Nanobody recognition of a helical surface on a Pseudomonas DUF1652 protein

A protein surface that mixes exposed hydrocarbon with charged groups sets its partner two tasks. The nonpolar side chains need a close fit that excludes water, while any charge buried along with them needs new partners to replace the water it loses. The target here, a DUF1652 domain-containing protein from Pseudomonas, presents such a mixture on a largely helical site. All structures and binding effects described below are predicted by computation, not measured.

Target sequence: MMTISFQEARQIIELSFVPLACECKEEEQGITVRLFHAQSGEPQLVVTAIAPERYASIRAISQLVLEIRQELSVAKLRKQMSYSL

Starting nanobody: EVQLVESGGGLVQPGGSLRLSCAASGFTFGNIFDSWVRQAPGKGLEWVATIIVRGSRADYVDSVKGRFTISRDNAKKSLYLQMNSLRAEDTAVYYCAKDFYDDYNNPGIYRGQGTLVTVSS

The predicted pose of the binder on its target:
Amino acid sequence: MMTISFQEARQIIELSFVPLACECKEEEQGITVRLFHAQSGEPQLVVTAIAPERYASIRAISQLVLEIRQELSVAKLRKQMSYSL
Amino acid sequence: EVQLVESGGGLVQPGGSLRLSCAASGFTFGNIFDSWVRQAPGKGLEWVATIIVRGSRADYVDSVKGRFTISRDNAKKSLYLQMNSLRAEDTAVYYCAKDFYDDYNNPGIYRGQGTLVTVSS
Repeated sequence: MMTISFQEARQIIELSFVPLACECKEEEQGITVRLFHAQSGEPQLVVTAIAPERYASIRAISQLVLEIRQELSVAKLRKQMSYSL
Repeated sequence: EVQLVESGGGLVQPGGSLRLSCAASGFTFGNIFDSWVRQAPGKGLEWVATIIVRGSRADYVDSVKGRFTISRDNAKKSLYLQMNSLRAEDTAVYYCAKDFYDDYNNPGIYRGQGTLVTVSS
């Protein structure tokens, strides 16, 4: 199938979470995606050990982005529930 | 608030062509990917193609590669699927899909009602 480079994948992924800042780092096990508030630097989510297959195509990247967005939503909800109790 | 309407389906002979359109109304937050998916009678949903909203990079399922082309008109916010060399196996209801955040920042996918493509000899 179509293979996409890390540099192309990084461009797409980093645009997918605006206004949150997003940092993709290439590591031995694949990539790590780190999401944080751009102004304060407050971390929001870190997803490690993302296998290369997860960002090797446009389809794979779209699925990955959707999954990370869902993880952000869950984390946000858990904070709100914890704060309210 | 976001509505997607597919059109352009119909009955066509094998080897024929159709162009599907997806008109979007409303405001879509966080939309990065537009997709076409299809559902053949009695089967589950099958991914067909995805295009990046702010670019021209696209990906296709192997069975349609070289025959189908996904495209966008960014000015009209319209999504298209040009289908050439149609086969009976392409018979399905075709849906467009867009990613988004809703009003509560919950991510998801909008999908239209679909348009029927029947390829029959």

Residues are numbered sequentially along each chain, not by an antibody scheme. At the outset, the binder's Phe33 in CDR1 lies against target Ile12, Ile58, Ile61, Ser62 and Val65. CDR2 also covers target Ile58 and reaches Glu8, while CDR3 gathers around target Arg69. Each design is compared with its parent, the best design up to that point, and its changes are carried forward only if it ranks higher.

With Y101L, computed binding goes down. The parent's Tyr101, in CDR3, rests against target Arg69, whereas the leucine design cannot be placed reliably on the target. A flat aromatic ring can lie along an arginine side chain in a way that branched leucine cannot, which may account for the difference.

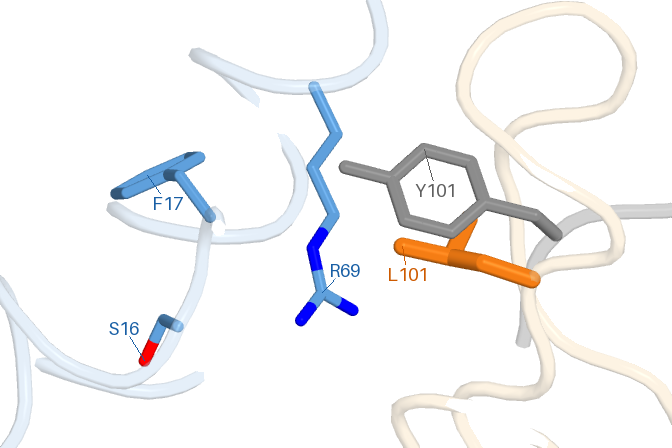
Y101L beside target Ser16, Phe17 and Arg69, with the old side chain in gray, the new one in orange and target residues in blue. The close-ups each come from a single predicted structure, whose polar contacts are dashed; some don't hold up in repeat predictions, and the text doesn't count them.

F33M/Y101G brings a large predicted loss. The binder gives up both the CDR1 ring that covers the nonpolar patch and the CDR3 ring beside target Arg69, and no dependable pose emerges. Flexible methionine and side-chain-free glycine probably replace little of that packing, though their separate costs are unknown.

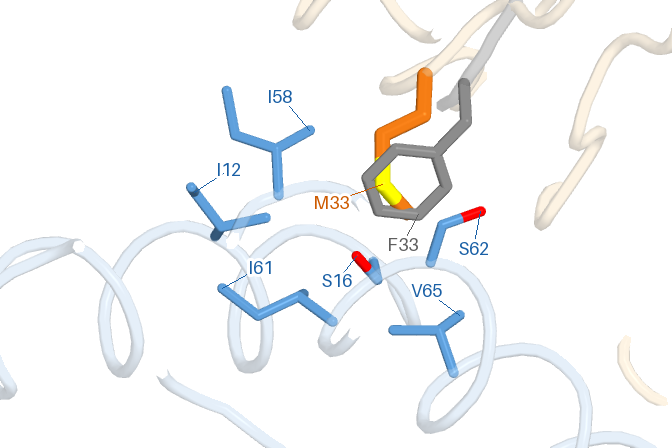
F33M among target Ile12, Ile58, Ile61, Ser62 and Val65.

The I109V design is superior by the score and becomes the parent. This CDR3 position touches target Leu66 before and after the change, and the backbone hydrogen bond from binder Asn105 to target Ser73 disappears. The shorter side chain may sit more comfortably, but the contacts do not explain the gain.

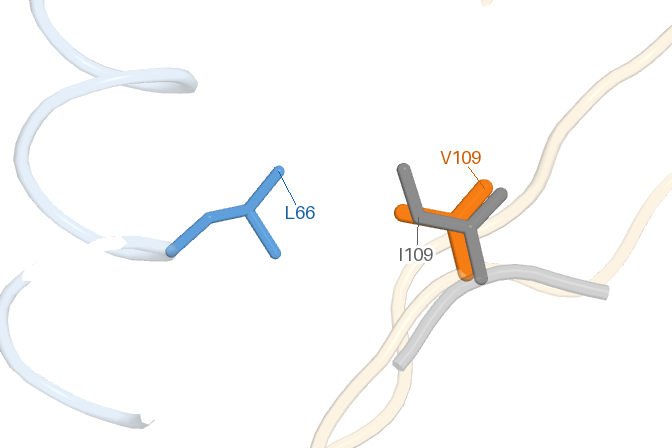
I109V next to target Leu66.

With F100Y/P107A, computed binding goes up, and both CDR3 changes are kept. Binder residue 100 only grazes target Arg69 with either ring. Binder Pro107 lay against target Arg69, Gln70 and Ser73, while alanine retains just the Arg69 contact. The binder's Asn105 regains its bond to target Ser73, and its Asp59 forms one to the backbone of target Arg59. Removing proline may let the loop settle, but neither change is tested alone.

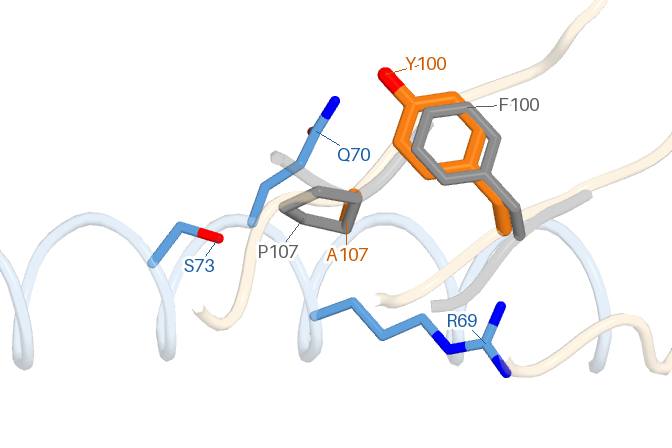
P107A and F100Y with target Arg69, Gln70 and Ser73.

G30Y leaves computed binding about level, so the parent stays. In CDR1, the backbone hydrogen bond from Gly30 to target Arg69 gives way to tyrosine packing against target Pro19. Binder Tyr101 adds contacts with target Ser16 and the Val18 backbone, and binder Asn105 meets target Leu72. The exchange appears to be roughly even.

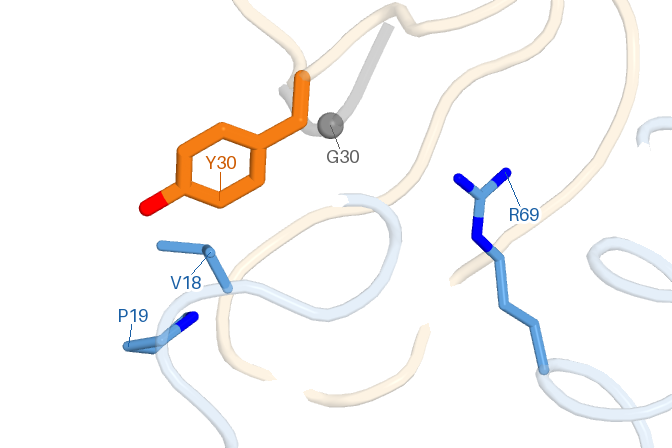
G30Y near target Val18, Pro19 and Arg69.

The D99W/Y101M design is expected to be a much weaker binder. In the parent's CDR3, Asp99 forms a salt bridge with target Arg69, and Tyr101 contacts target Phe17, Arg69 and Leu72. The new design has no trustworthy pose. A likely reason is that the arginine loses its countercharge and its neighbouring tyrosine together, while a bulky indole must find room.

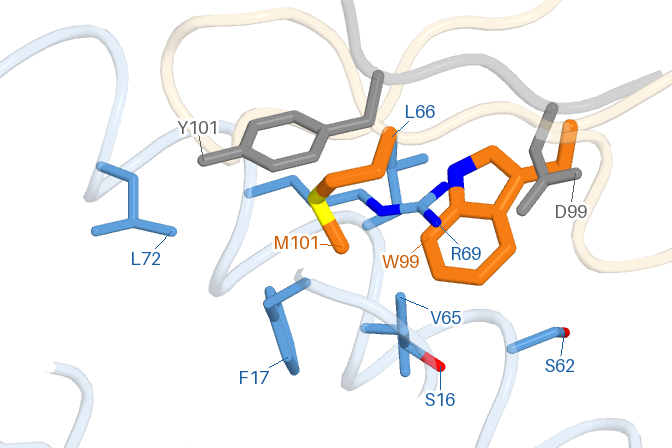
D99W and Y101M laid onto the parent's pose, with target Phe17, Ser62, Val65, Leu66, Arg69 and Leu72.

A58V/Y101E is far inferior by the score. Binder residue 58, in CDR2, remains marginal, brushing target Ile58 and now Met2. Binder Glu101 makes a salt bridge to target Arg69 but lacks the tyrosine's contacts with target Phe17 and Leu72. An extra ion pair seems a poor substitute for aromatic packing here, although the valine may share the blame.

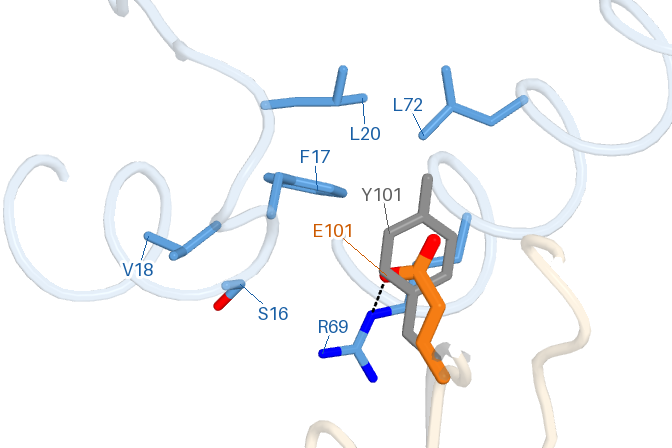
Y101E with target Phe17, Arg69 and Leu72.

For I52L/D99E, computed binding goes down sharply. Leu52 in CDR2 still meets target Ile12 and Ile58, but binder Glu99 lies against target Ser62 instead of pairing with Arg69. The bond from binder Gly30 to that arginine also goes, as does binder Tyr101's contact with target Phe17. This suggests that the acid's length matters as well as its charge, though the leucine's effect cannot be separated.

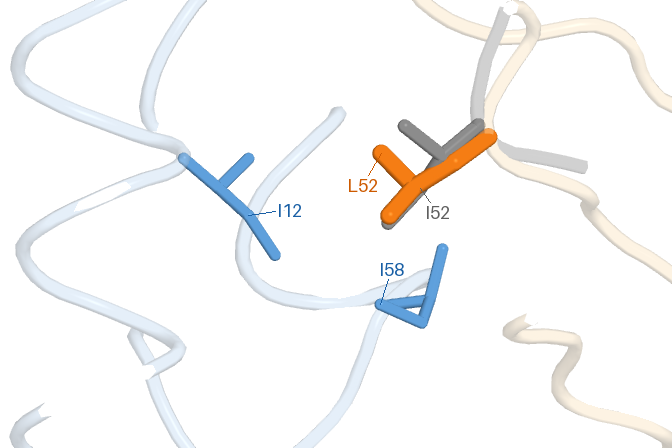
I52L beside target Ile12 and Ile58.

Y104D makes essentially no predicted difference and is not retained. This CDR3 residue keeps its backbone hydrogen bond to target Lys76 and, as aspartate, adds a salt bridge to it. Ion pairs often do little more than repay the cost of shedding water, which may be the case here.

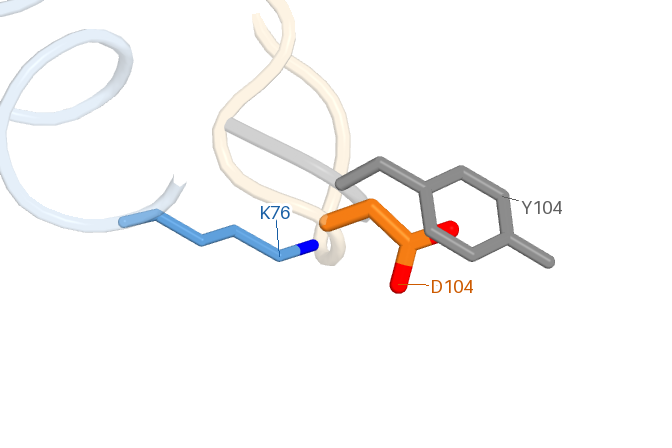
Y104D next to target Lys76.

T50S gives a predicted loss. Thr50 in CDR2 sits against target Ile58, which serine scarcely reaches, and binder Asp59 loses its hydrogen bond to the backbone of target Arg59. Serine lacks only threonine's methyl group, so that group probably helps enclose the isoleucine.

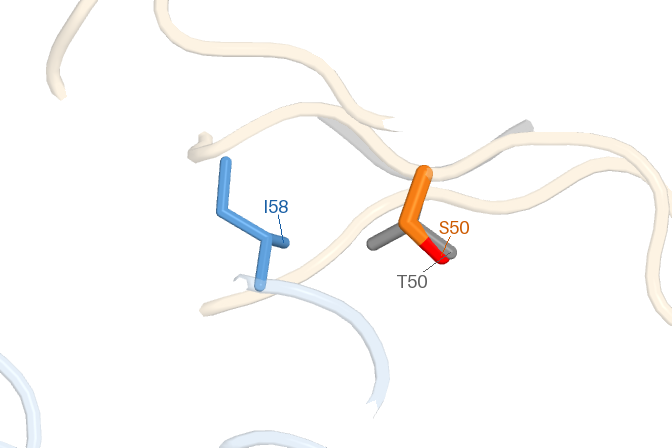
T50S beside target Ile58.

The I52P design is inferior by the score. Proline keeps the contact with target Ile58 but not with Ile12. Binder Arg57 gains packing on target Ile4, yet binder Thr50 leaves Ile58, and binder Gly30 and Asp99 both lose their bonds to target Arg69. Such scattered effects suggest that the short, rigid residue shifts how the nanobody sits.

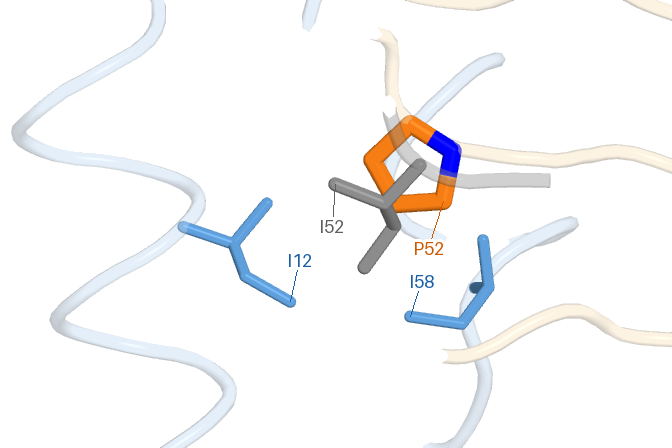
I52P with target Ile12 and Ile58.

G108M is expected to make a weaker binder. Gly108 in CDR3 just brushes target Leu66, and methionine finds no lasting contact. Binder Asn105 picks up interactions with target Phe17 and Arg69, but binder Gly30 and Asp99 lose their bonds to Arg69, and binder Tyr101 leaves Phe17. A side chain here seems to rearrange the loop unprofitably.

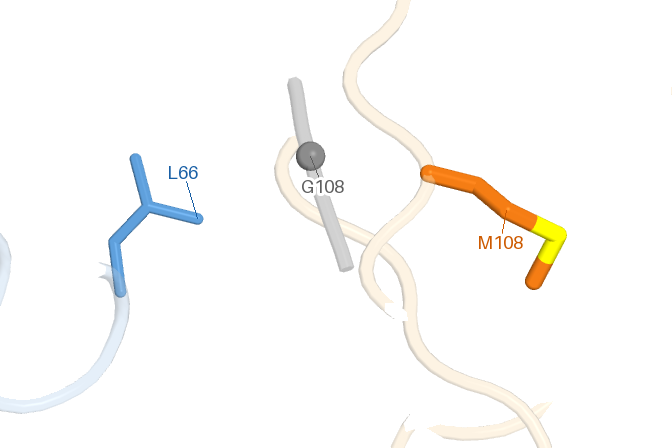
G108M near target Leu66.

G30R/R54V yields a predicted gain and becomes the parent. Binder Arg30 gives up the glycine's bond to target Arg69 and only skims target Val18 and Pro19. In CDR2, Val54 settles against target Leu15, which the arginine hardly touched. Binder Ile32 also reaches Leu15, while binder Arg57 and Tyr101 gain packing on target Ile4 and Ser16 respectively, and binder Asp59 loses its hydrogen bond. Better nonpolar cover of Leu15 is a plausible cause, but the credit belongs to the pair.

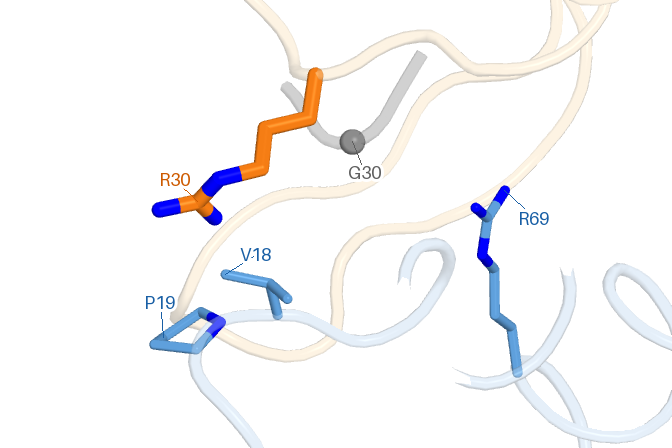
G30R near target Val18, Pro19 and Arg69.

With I32T/R57T, computed binding goes down. In CDR1, residue 32 trades packing on target Leu15 and Ser16 for hydrogen bonds to Ser16 and Arg69. In CDR2, Arg57 had paired with target Glu8, bonded to the Thr3 backbone and lain along Ile4 and Ile58, and threonine keeps only the Ile58 contact. Binder Val54 also leaves Leu15. The new hydrogen bonds apparently do not repay these losses.

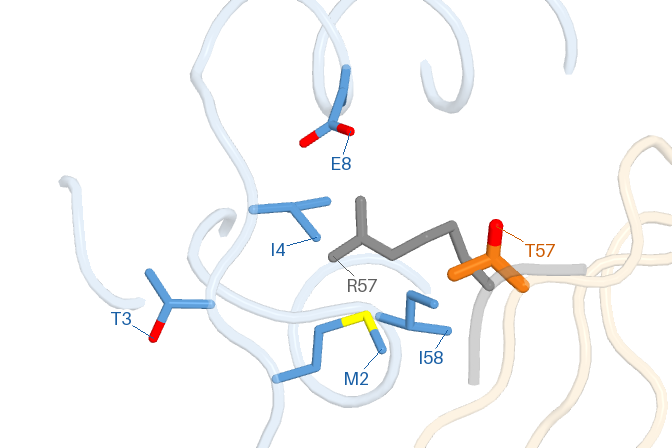
R57T with target Thr3, Ile4, Glu8 and Ile58.

A large predicted loss follows from F33D/V109Y. The parent's Phe33 covers the patch around target Ile12, Ile61 and Val65, and its Val109 touches target Leu66, but the new design's position is too uncertain to assign contacts. Burying a carboxylate among hydrocarbons is costly, and tyrosine may crowd a place that suits valine. Either could be responsible.

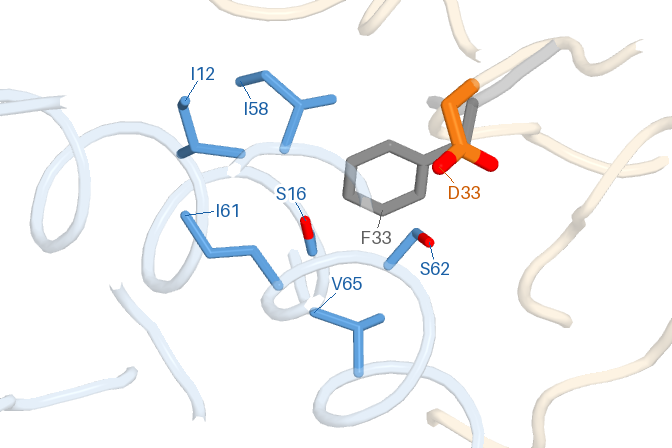
F33D laid onto the parent's pose, among target Ile12, Ile58, Ile61, Ser62 and Val65.

T50Y/A107I is expected to bind far more weakly. Two small binder residues, Thr50 against target Ile58 and Ala107 against target Arg69, become much larger, and no convincing complex results. Crowding at one or both positions is the simplest inference.

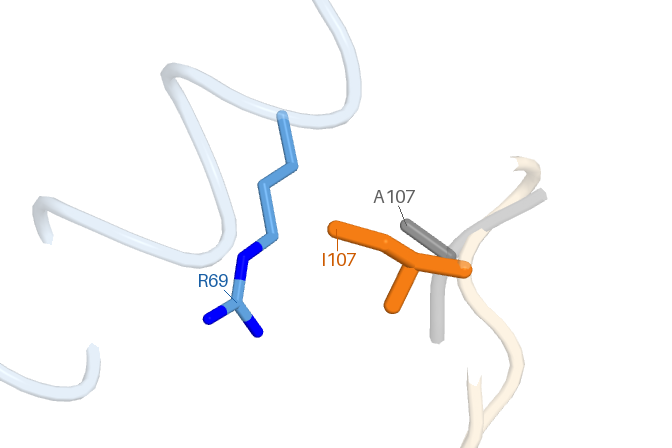
A107I laid onto the parent's pose, beside target Arg69.

By the score, D103L is inferior to its parent. Both side chains at this CDR3 position rest on target Pro19. Binder Arg30 and Asp59 gain hydrogen bonds to the target backbone, while binder Phe33, Arg57 and Tyr101 lose contact with target Ile58, Ile4 and Ser16 respectively. The local contact does not explain the result, but looser packing elsewhere might.

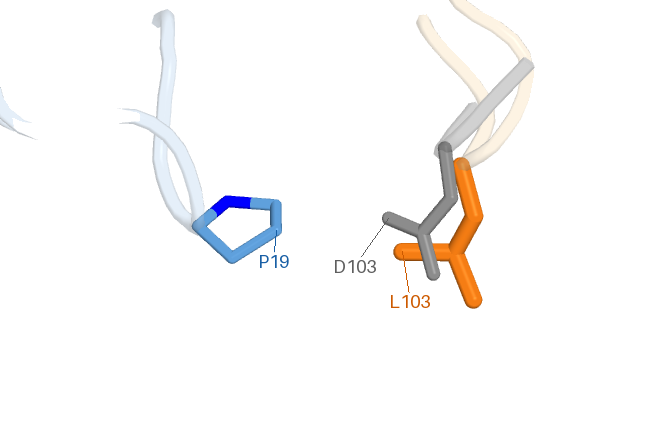
D103L next to target Pro19.

Computed binding goes down steeply with D99F/G108S. Phenylalanine cannot form binder Asp99's salt bridge to target Arg69, and serine adds a side chain where binder Gly108 skirted target Leu66. The design cannot be positioned with confidence. An uncompensated arginine would fit the other replacements of Asp99, although each came with a second change.

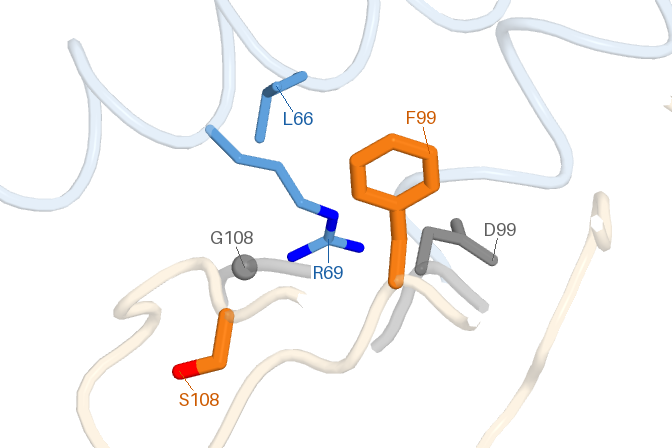
D99F and G108S with target Leu66 and Arg69.

I32L/R57S produces a large predicted loss. Binder Leu32 holds target Ser16 but not Leu15, and binder Ser57 holds target Ile58 but none of the arginine's links to Thr3, Ile4 and Glu8. As with I32T/R57T, binder Val54 parts from Leu15, and in both designs binder Tyr101 loses its bond to the backbone of target Val18. Both changed positions probably contribute.

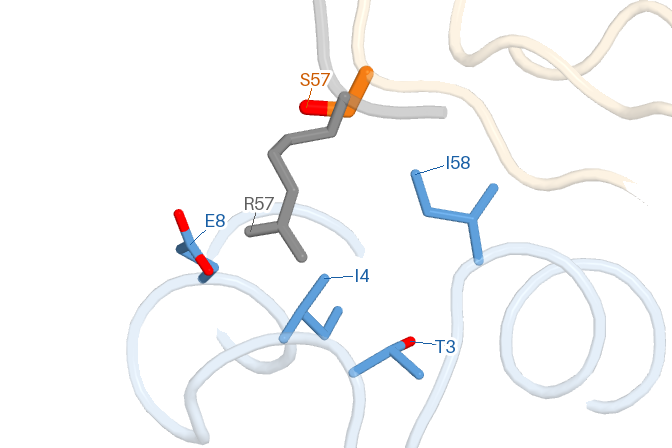
R57S with target Thr3, Ile4, Glu8 and Ile58.

The best design overall carries G30R/R54V/F100Y/P107A/I109V. It is expected to be a much stronger binder than the starting nanobody, and its interface is modelled with moderate confidence.

Final nanobody: EVQLVESGGGLVQPGGSLRLSCAASGFTFRNIFDSWVRQAPGKGLEWVATIIVVGSRADYVDSVKGRFTISRDNAKKSLYLQMNSLRAEDTAVYYCAKDYYDDYNNAGVYRGQGTLVTVSS

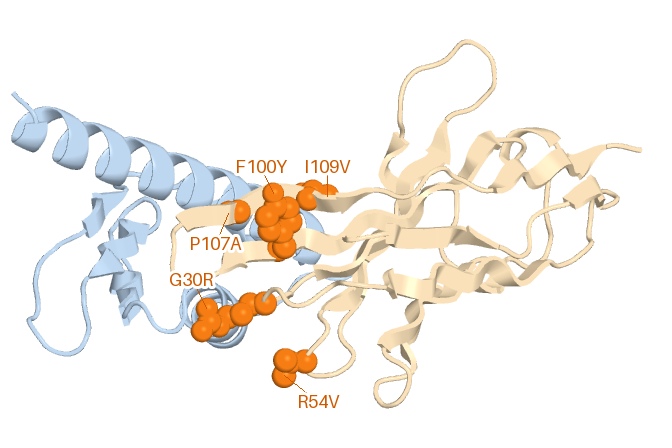
The whole final complex, with the target in pale blue, the binder in pale orange and side chains that differ from the start as orange spheres.

The predictions favor a binder that covers the target's nonpolar patch closely and meets its charges at the proper reach. The patch around target Ile12, Ile58 and Val65 takes an aromatic ring at binder position 33, supported by beta-branched Thr50 and Ile52, while binder Ile32 and Val54 cover target Leu15. Target Arg69 is best served by a short acid at binder position 99 and a tyrosine at 101. Target Glu8 and the nearby start of the chain suit a long, positive arginine at binder position 57. Several of these preferences rest on paired changes, whereas those at 50, 52 and 101 are also seen singly.

Toward the end of CDR3, the predictions favor small residues: Ala107, Gly108 and Val109. They disfavor bulk in that stretch, charge on the nonpolar patch, proline at 52, leucine in place of Asp103, and loss of the ring at 33 or 101. Additional salt bridges bring no predicted benefit in the designs that add them, and are best not bought at the expense of existing packing.